User: A phenylalanine on a strand of the GSKIP domain-containing protein from Sparassis crispa meets three light-chain side chains of this antibody Fv. How do substitutions across the site fare?

Target: MASDPPDGEFLPFVYSELTNALREQEAFGIKNAAITHFSSFEAVAHVVLLEGRTVVVSLTSRGYTLGVEPERDDPDAAEPFGTTFESIEALLQCVSPMYLAARQAALSSKLGLLS

Starting Fv: VH: EVQLVESGGGLIQPGGSLRLSCVVSGFTVSDNIMSWIRQAPGKGLEWVSVIDTLGDTDYADSVKGRFTISRDSSQNTLYLQMNSLRAEDTAVYYCARRTLIDYAWGQGTLVTVSS VL: DIQMTQSPSPLSASVGDRVTITCQASQDIYNLLNWYQQKPGKAPKLLIHDASSLKAGVPSRFSGSGSGTDFTFTISSLQPEDIATYYCQQDFSYPLTFGGGTKVEIK

Reply: That is target Phe38, with each chain numbered sequentially. All structures and outcomes here are computed predictions of the interface, not measurements. Each variant is compared with the parent, the best design so far.

User: What about heavy-chain Asp31→Arg, Asn32→Phe and Asp52→Asn with light-chain Ser93→Arg?

Reply: The variant is predicted to bind far worse and has no reliable pose. Heavy-chain Asp31 forms a salt bridge with target Lys31, which arginine would probably repel, but no single substitution can be blamed.

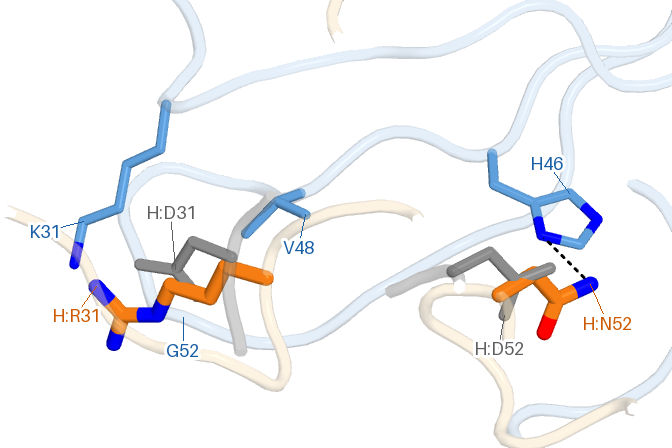
Heavy-chain Asp31→Arg and Asp52→Asn near target Lys31, His46 and Val48, with old side chains gray, new ones orange and the target blue. These views use one predicted model apiece and draw its polar contacts as dashes; only those that persist from model to model count as bonds in the text.

User: And heavy-chain Leu100→Arg with light-chain Asn31→Tyr, Asp50→Gly and Phe92→Tyr?

Reply: Predicted affinity falls sharply, and the placement is uncertain. Heavy-chain Leu100 rests against target Leu22, Arg23 and Ala33, so arginine may bring unwelcome charge to a greasy, already positive patch.

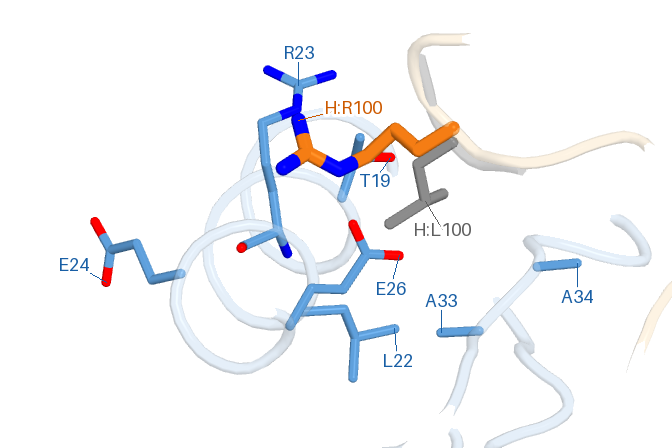
Heavy-chain Leu100→Arg, overlaid on the parent's pose, near target Leu22, Arg23 and Ala33.

User: Light-chain Tyr30→Leu and Ser93→Glu?

Reply: The pair is far inferior by the score, with no dependable pose. Light-chain Tyr30 spans target Pro6, Phe10, Leu11, Pro12 and Phe38, a surface leucine may be too small to cover. Light-chain Ser93 has no steady contact to lose.

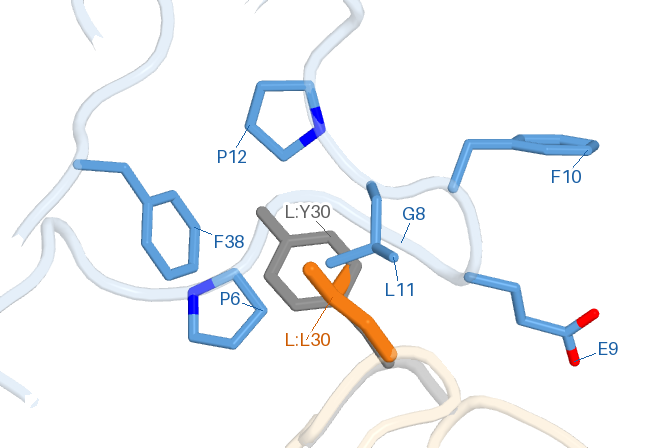
Light-chain Tyr30→Leu, overlaid on the parent's pose, near target Phe10, Leu11, Pro12 and Phe38.

User: Heavy-chain Leu54→Tyr alone?

Reply: It is predicted to diminish binding greatly in this parent. The leucine lies against target His46, Thr54 and Pro70. The variant cannot be placed confidently, so contacts offer no explanation.

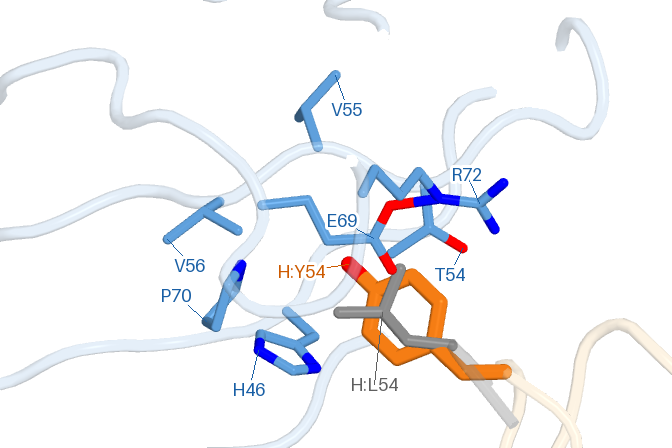
Heavy-chain Leu54→Tyr near target His46, Thr54 and Pro70.

User: Heavy-chain Thr53→Pro with light-chain Leu32→Ile, Ser93→Asn and Tyr94→Ile?

Reply: This set is predicted to bind worse, and its pose is unresolved. Heavy-chain Thr53 touches target Val48 and hydrogen-bonds to target Thr54. Proline lacks the hydroxyl and constrains the backbone, one possible cause among four substitutions.

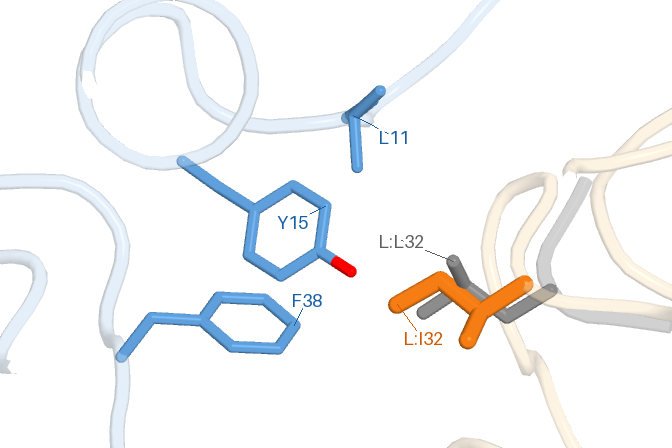
Light-chain Leu32→Ile near target Leu11, Tyr15 and Phe38.

User: Heavy-chain Leu54→Met?

Reply: Predicted affinity falls. Methionine keeps the hydrophobic character but is more flexible; without a trustworthy pose, the cause stays unclear.

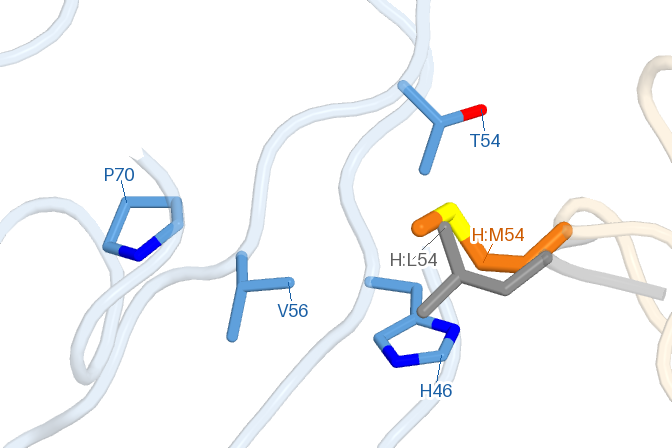
Heavy-chain Leu54→Met near target His46, Thr54 and Val56.

User: Heavy-chain Asp31→Glu and Asn32→Val?

Reply: Together they are predicted to boost binding, making this the new parent. Glutamate keeps the salt bridge to target Lys31, the backbone hydrogen bond to target Asn32 and the Val48 contact, while its longer side chain also lies along that lysine. Valine replaces a hydrogen bond to target Asn32 with packing.

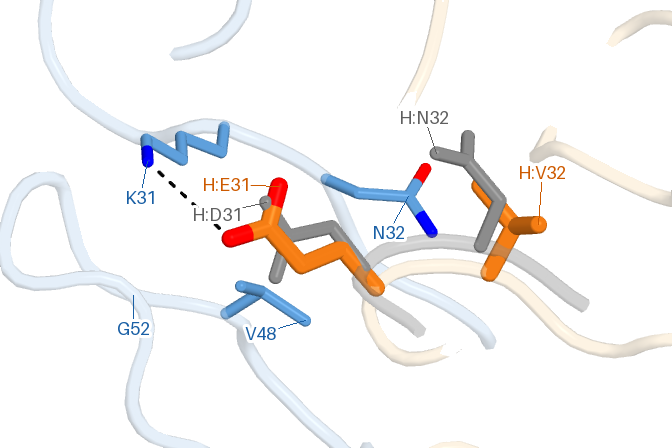
Heavy-chain Asp31→Glu and Asn32→Val near target Lys31, Asn32 and Val48.

User: Heavy-chain Ile33→Tyr, in CDR-H1?

Reply: The variant is superior by the score and becomes the parent. Tyrosine retains isoleucine's contact with target Ala34 and adds a hydrogen bond to target His46. Its combination of a long ring and polar tip probably explains the gain.

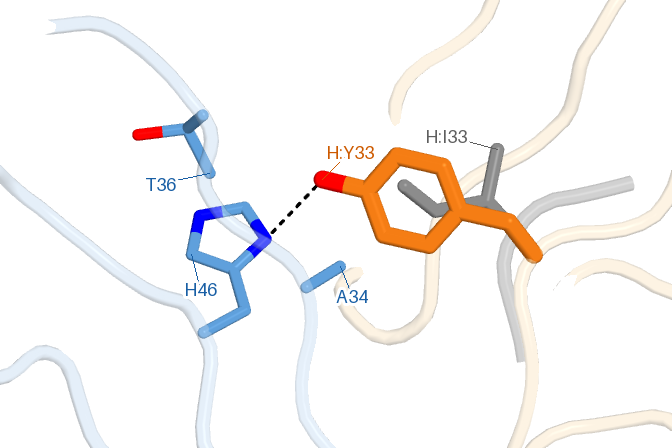
Heavy-chain Ile33→Tyr near target Ala34, Thr36 and His46.

User: Heavy-chain Asp52→His?

Reply: Predicted affinity falls steeply, with no convincing pose. The aspartate only grazes target His46, so lost contacts explain little. A ring might crowd the site, or the aspartate might support its own loop.

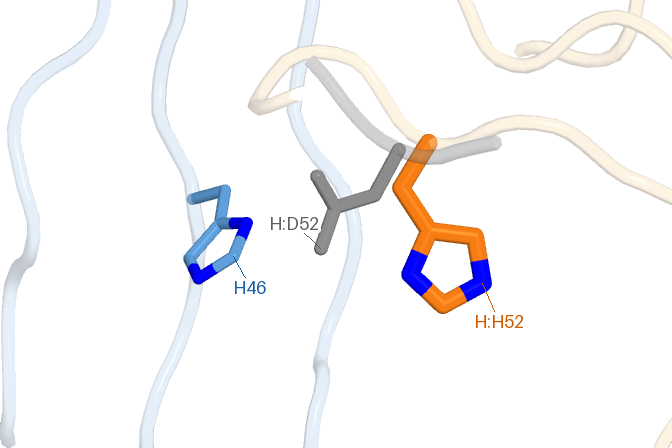
Heavy-chain Asp52→His beside target His46.

User: What does reverting heavy-chain Val32→Asn do?

Reply: Predicted binding is about unchanged, so the parent stays. The hydrogen bond to target Asn32 returns, while heavy-chain Leu100 loses contact with target Leu22. This suggests Glu31 supplied the earlier pair's gain.

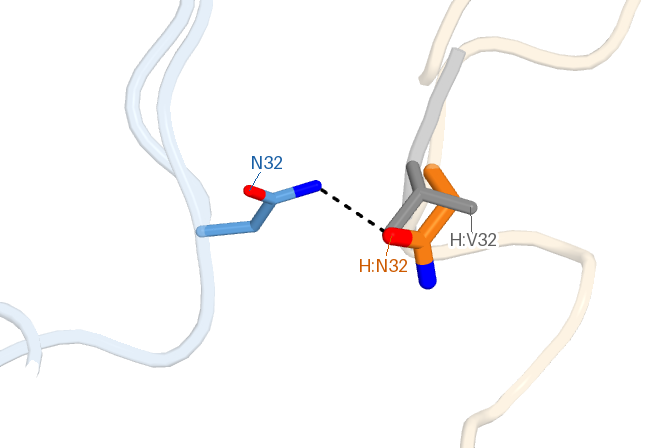
Heavy-chain Val32→Asn beside target Asn32.

User: Heavy-chain Tyr33→Leu and Ile101→Arg with light-chain Asn31→Asp and Leu32→Ile?

Reply: The combination is predicted to bind much worse. Arginine trades packing on target Arg23 for a salt bridge to target Glu26, but leucine cannot hydrogen-bond to target His46. Light-chain Ile32 keeps only target Tyr15, and light-chain Tyr30 loses target Phe10 and Pro12. Heavy-chain Thr53 loses its hydrogen bond too. One new bridge apparently cannot offset all this.

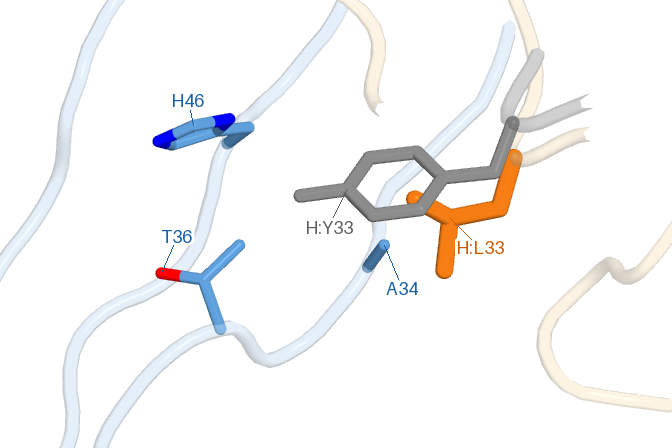
Heavy-chain Tyr33→Leu near target Ala34, Thr36 and His46.

User: Heavy-chain Tyr33→His with light-chain Tyr30→Met?

Reply: By the score it is far inferior, and no pose is credible. Histidine may fall short of target His46, while methionine offers no flat ring to the target's Phe10–Pro12 loop. Either could matter.

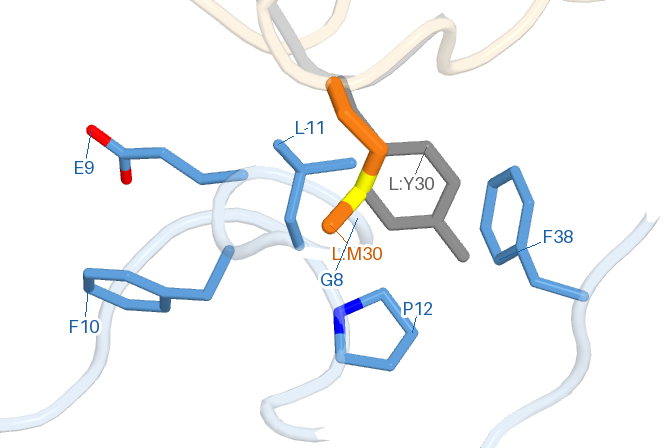
Light-chain Tyr30→Met, overlaid on the parent's pose, near target Phe10, Leu11, Pro12 and Phe38.

User: Heavy-chain Ile101→Glu, in CDR-H3?

Reply: This is predicted to diminish binding severely, leaving the pose uncertain. Isoleucine leans on target Arg23. Although glutamate could pair with arginine, the position seems to prefer nonpolar packing, and nearby target Glu26 may repel an acid.

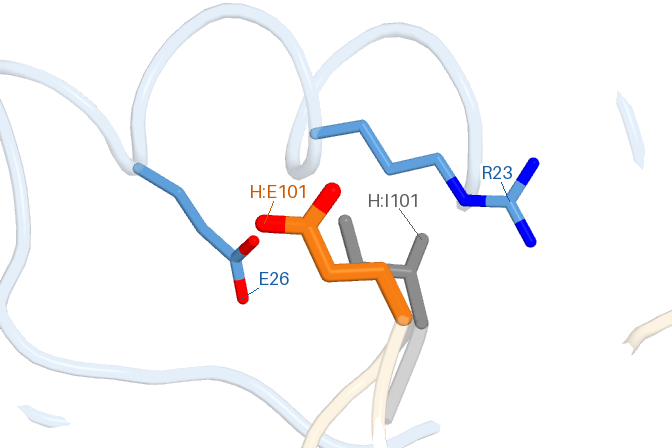
Heavy-chain Ile101→Glu, overlaid on the parent's pose, near target Arg23 and Glu26.

User: Heavy-chain Val32→Asn and Leu54→Tyr with light-chain Leu32→Ile and Phe92→Ile?

Reply: Predicted affinity rises, and this becomes the parent. Heavy-chain Tyr54 keeps target His46 and Thr54, reaches Val56, Glu69 and Arg72, and hydrogen-bonds to the target's Thr54 backbone and, through its own backbone, to Arg72. Heavy-chain Asp56 gains a salt bridge to that arginine, and heavy-chain Leu100 a backbone hydrogen bond to target Arg23. Heavy-chain Asn32 regains its hydrogen bond. Both light-chain isoleucines touch target Phe38, though Ile32 gives up target Leu11.

The same tyrosine scored poorly alone in the starting design, so its fit probably depends on the other substitutions, inherited or new. None earns sole credit.

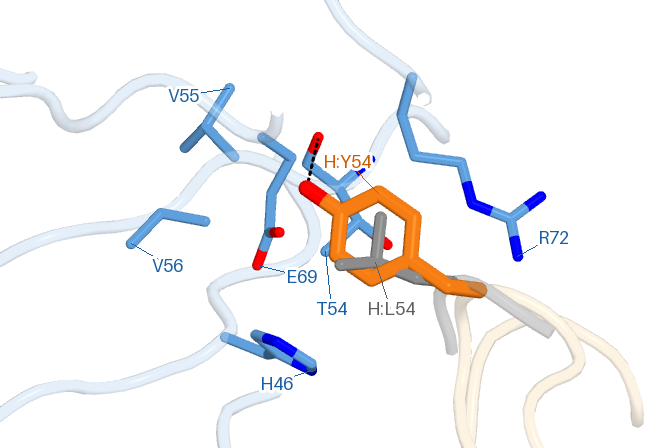
Heavy-chain Leu54→Tyr near target His46, Thr54, Val56, Glu69 and Arg72.

User: Heavy-chain Thr53→Gly and Tyr54→Gly?

Reply: They are predicted to bind far worse, without a reliable pose. Glycines remove the side chains covering target Val48, Thr54 and Val56, and probably loosen CDR-H2.

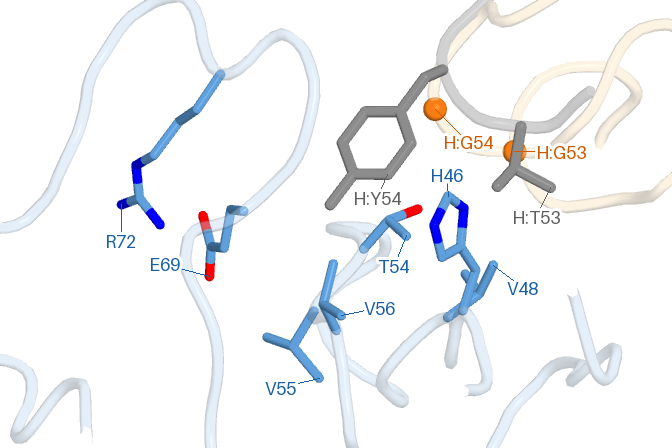
Heavy-chain Thr53→Gly and Tyr54→Gly near target Val48, Thr54, Val56 and Arg72.

User: Heavy-chain Tyr33→Arg with light-chain Asp50→Ser?

Reply: Predicted affinity falls a long way, and the placement is doubtful. Arginine replaces the ring linking target Ala34 and His46, while serine cannot keep the salt bridge that light-chain Asp50 makes to target Arg23 in this parent. Both losses plausibly contribute.

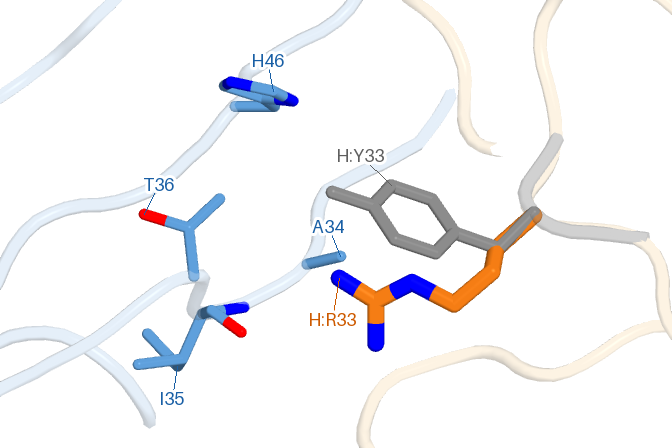
Heavy-chain Tyr33→Arg, overlaid on the parent's pose, near target Ala34, Thr36 and His46.

User: Which design is best overall?

Reply: The current parent, carrying heavy-chain Asp31→Glu, Ile33→Tyr and Leu54→Tyr with light-chain Leu32→Ile and Phe92→Ile. It is predicted to bind far better than the start, with moderate confidence in the modelled interface.

Final Fv: VH: EVQLVESGGGLIQPGGSLRLSCVVSGFTVSENYMSWIRQAPGKGLEWVSVIDTYGDTDYADSVKGRFTISRDSSQNTLYLQMNSLRAEDTAVYYCARRTLIDYAWGQGTLVTVSS VL: DIQMTQSPSPLSASVGDRVTITCQASQDIYNILNWYQQKPGKAPKLLIHDASSLKAGVPSRFSGSGSGTDFTFTISSLQPEDIATYYCQQDISYPLTFGGGTKVEIK

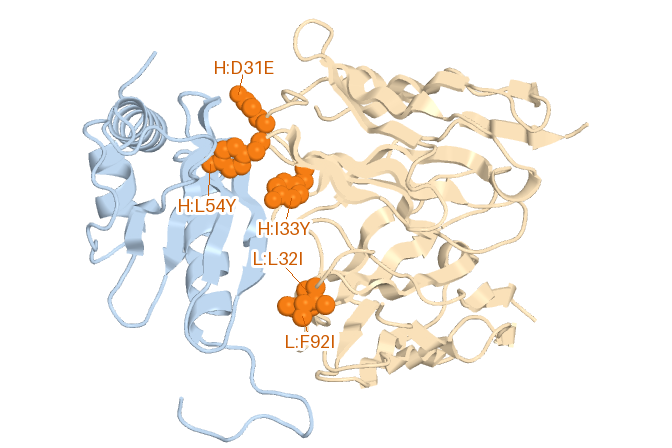
The final complex, with the target pale blue, the Fv pale orange and side chains differing from the start as orange spheres.

User: What does this target want from a binder?

Reply: On the heavy chain, the predictions favor glutamate at 31 against target Lys31, tyrosine at 33 spanning target Ala34 and His46, and retaining Asp52 and Thr53. Position 32 accepts asparagine or valine. Tyrosine at 54, with Asp56, engages target Arg72, but is favored only alongside other substitutions. Nonpolar Leu100 and Ile101 suit the target helix around Arg23.

On the light chain, they favor Tyr30 across the target's Phe10–Pro12 loop, hydrophobic residues at 32 and 92 against target Phe38, and Asp50 opposite target Arg23, although none of these is tested alone.

They disfavor histidine at heavy-chain 52 and glutamate at heavy-chain 101. On weaker evidence from combined substitutions, they also argue against positive charge facing target Lys31 or Arg23, glycine or proline at heavy-chain 53, and replacing the interface tyrosines.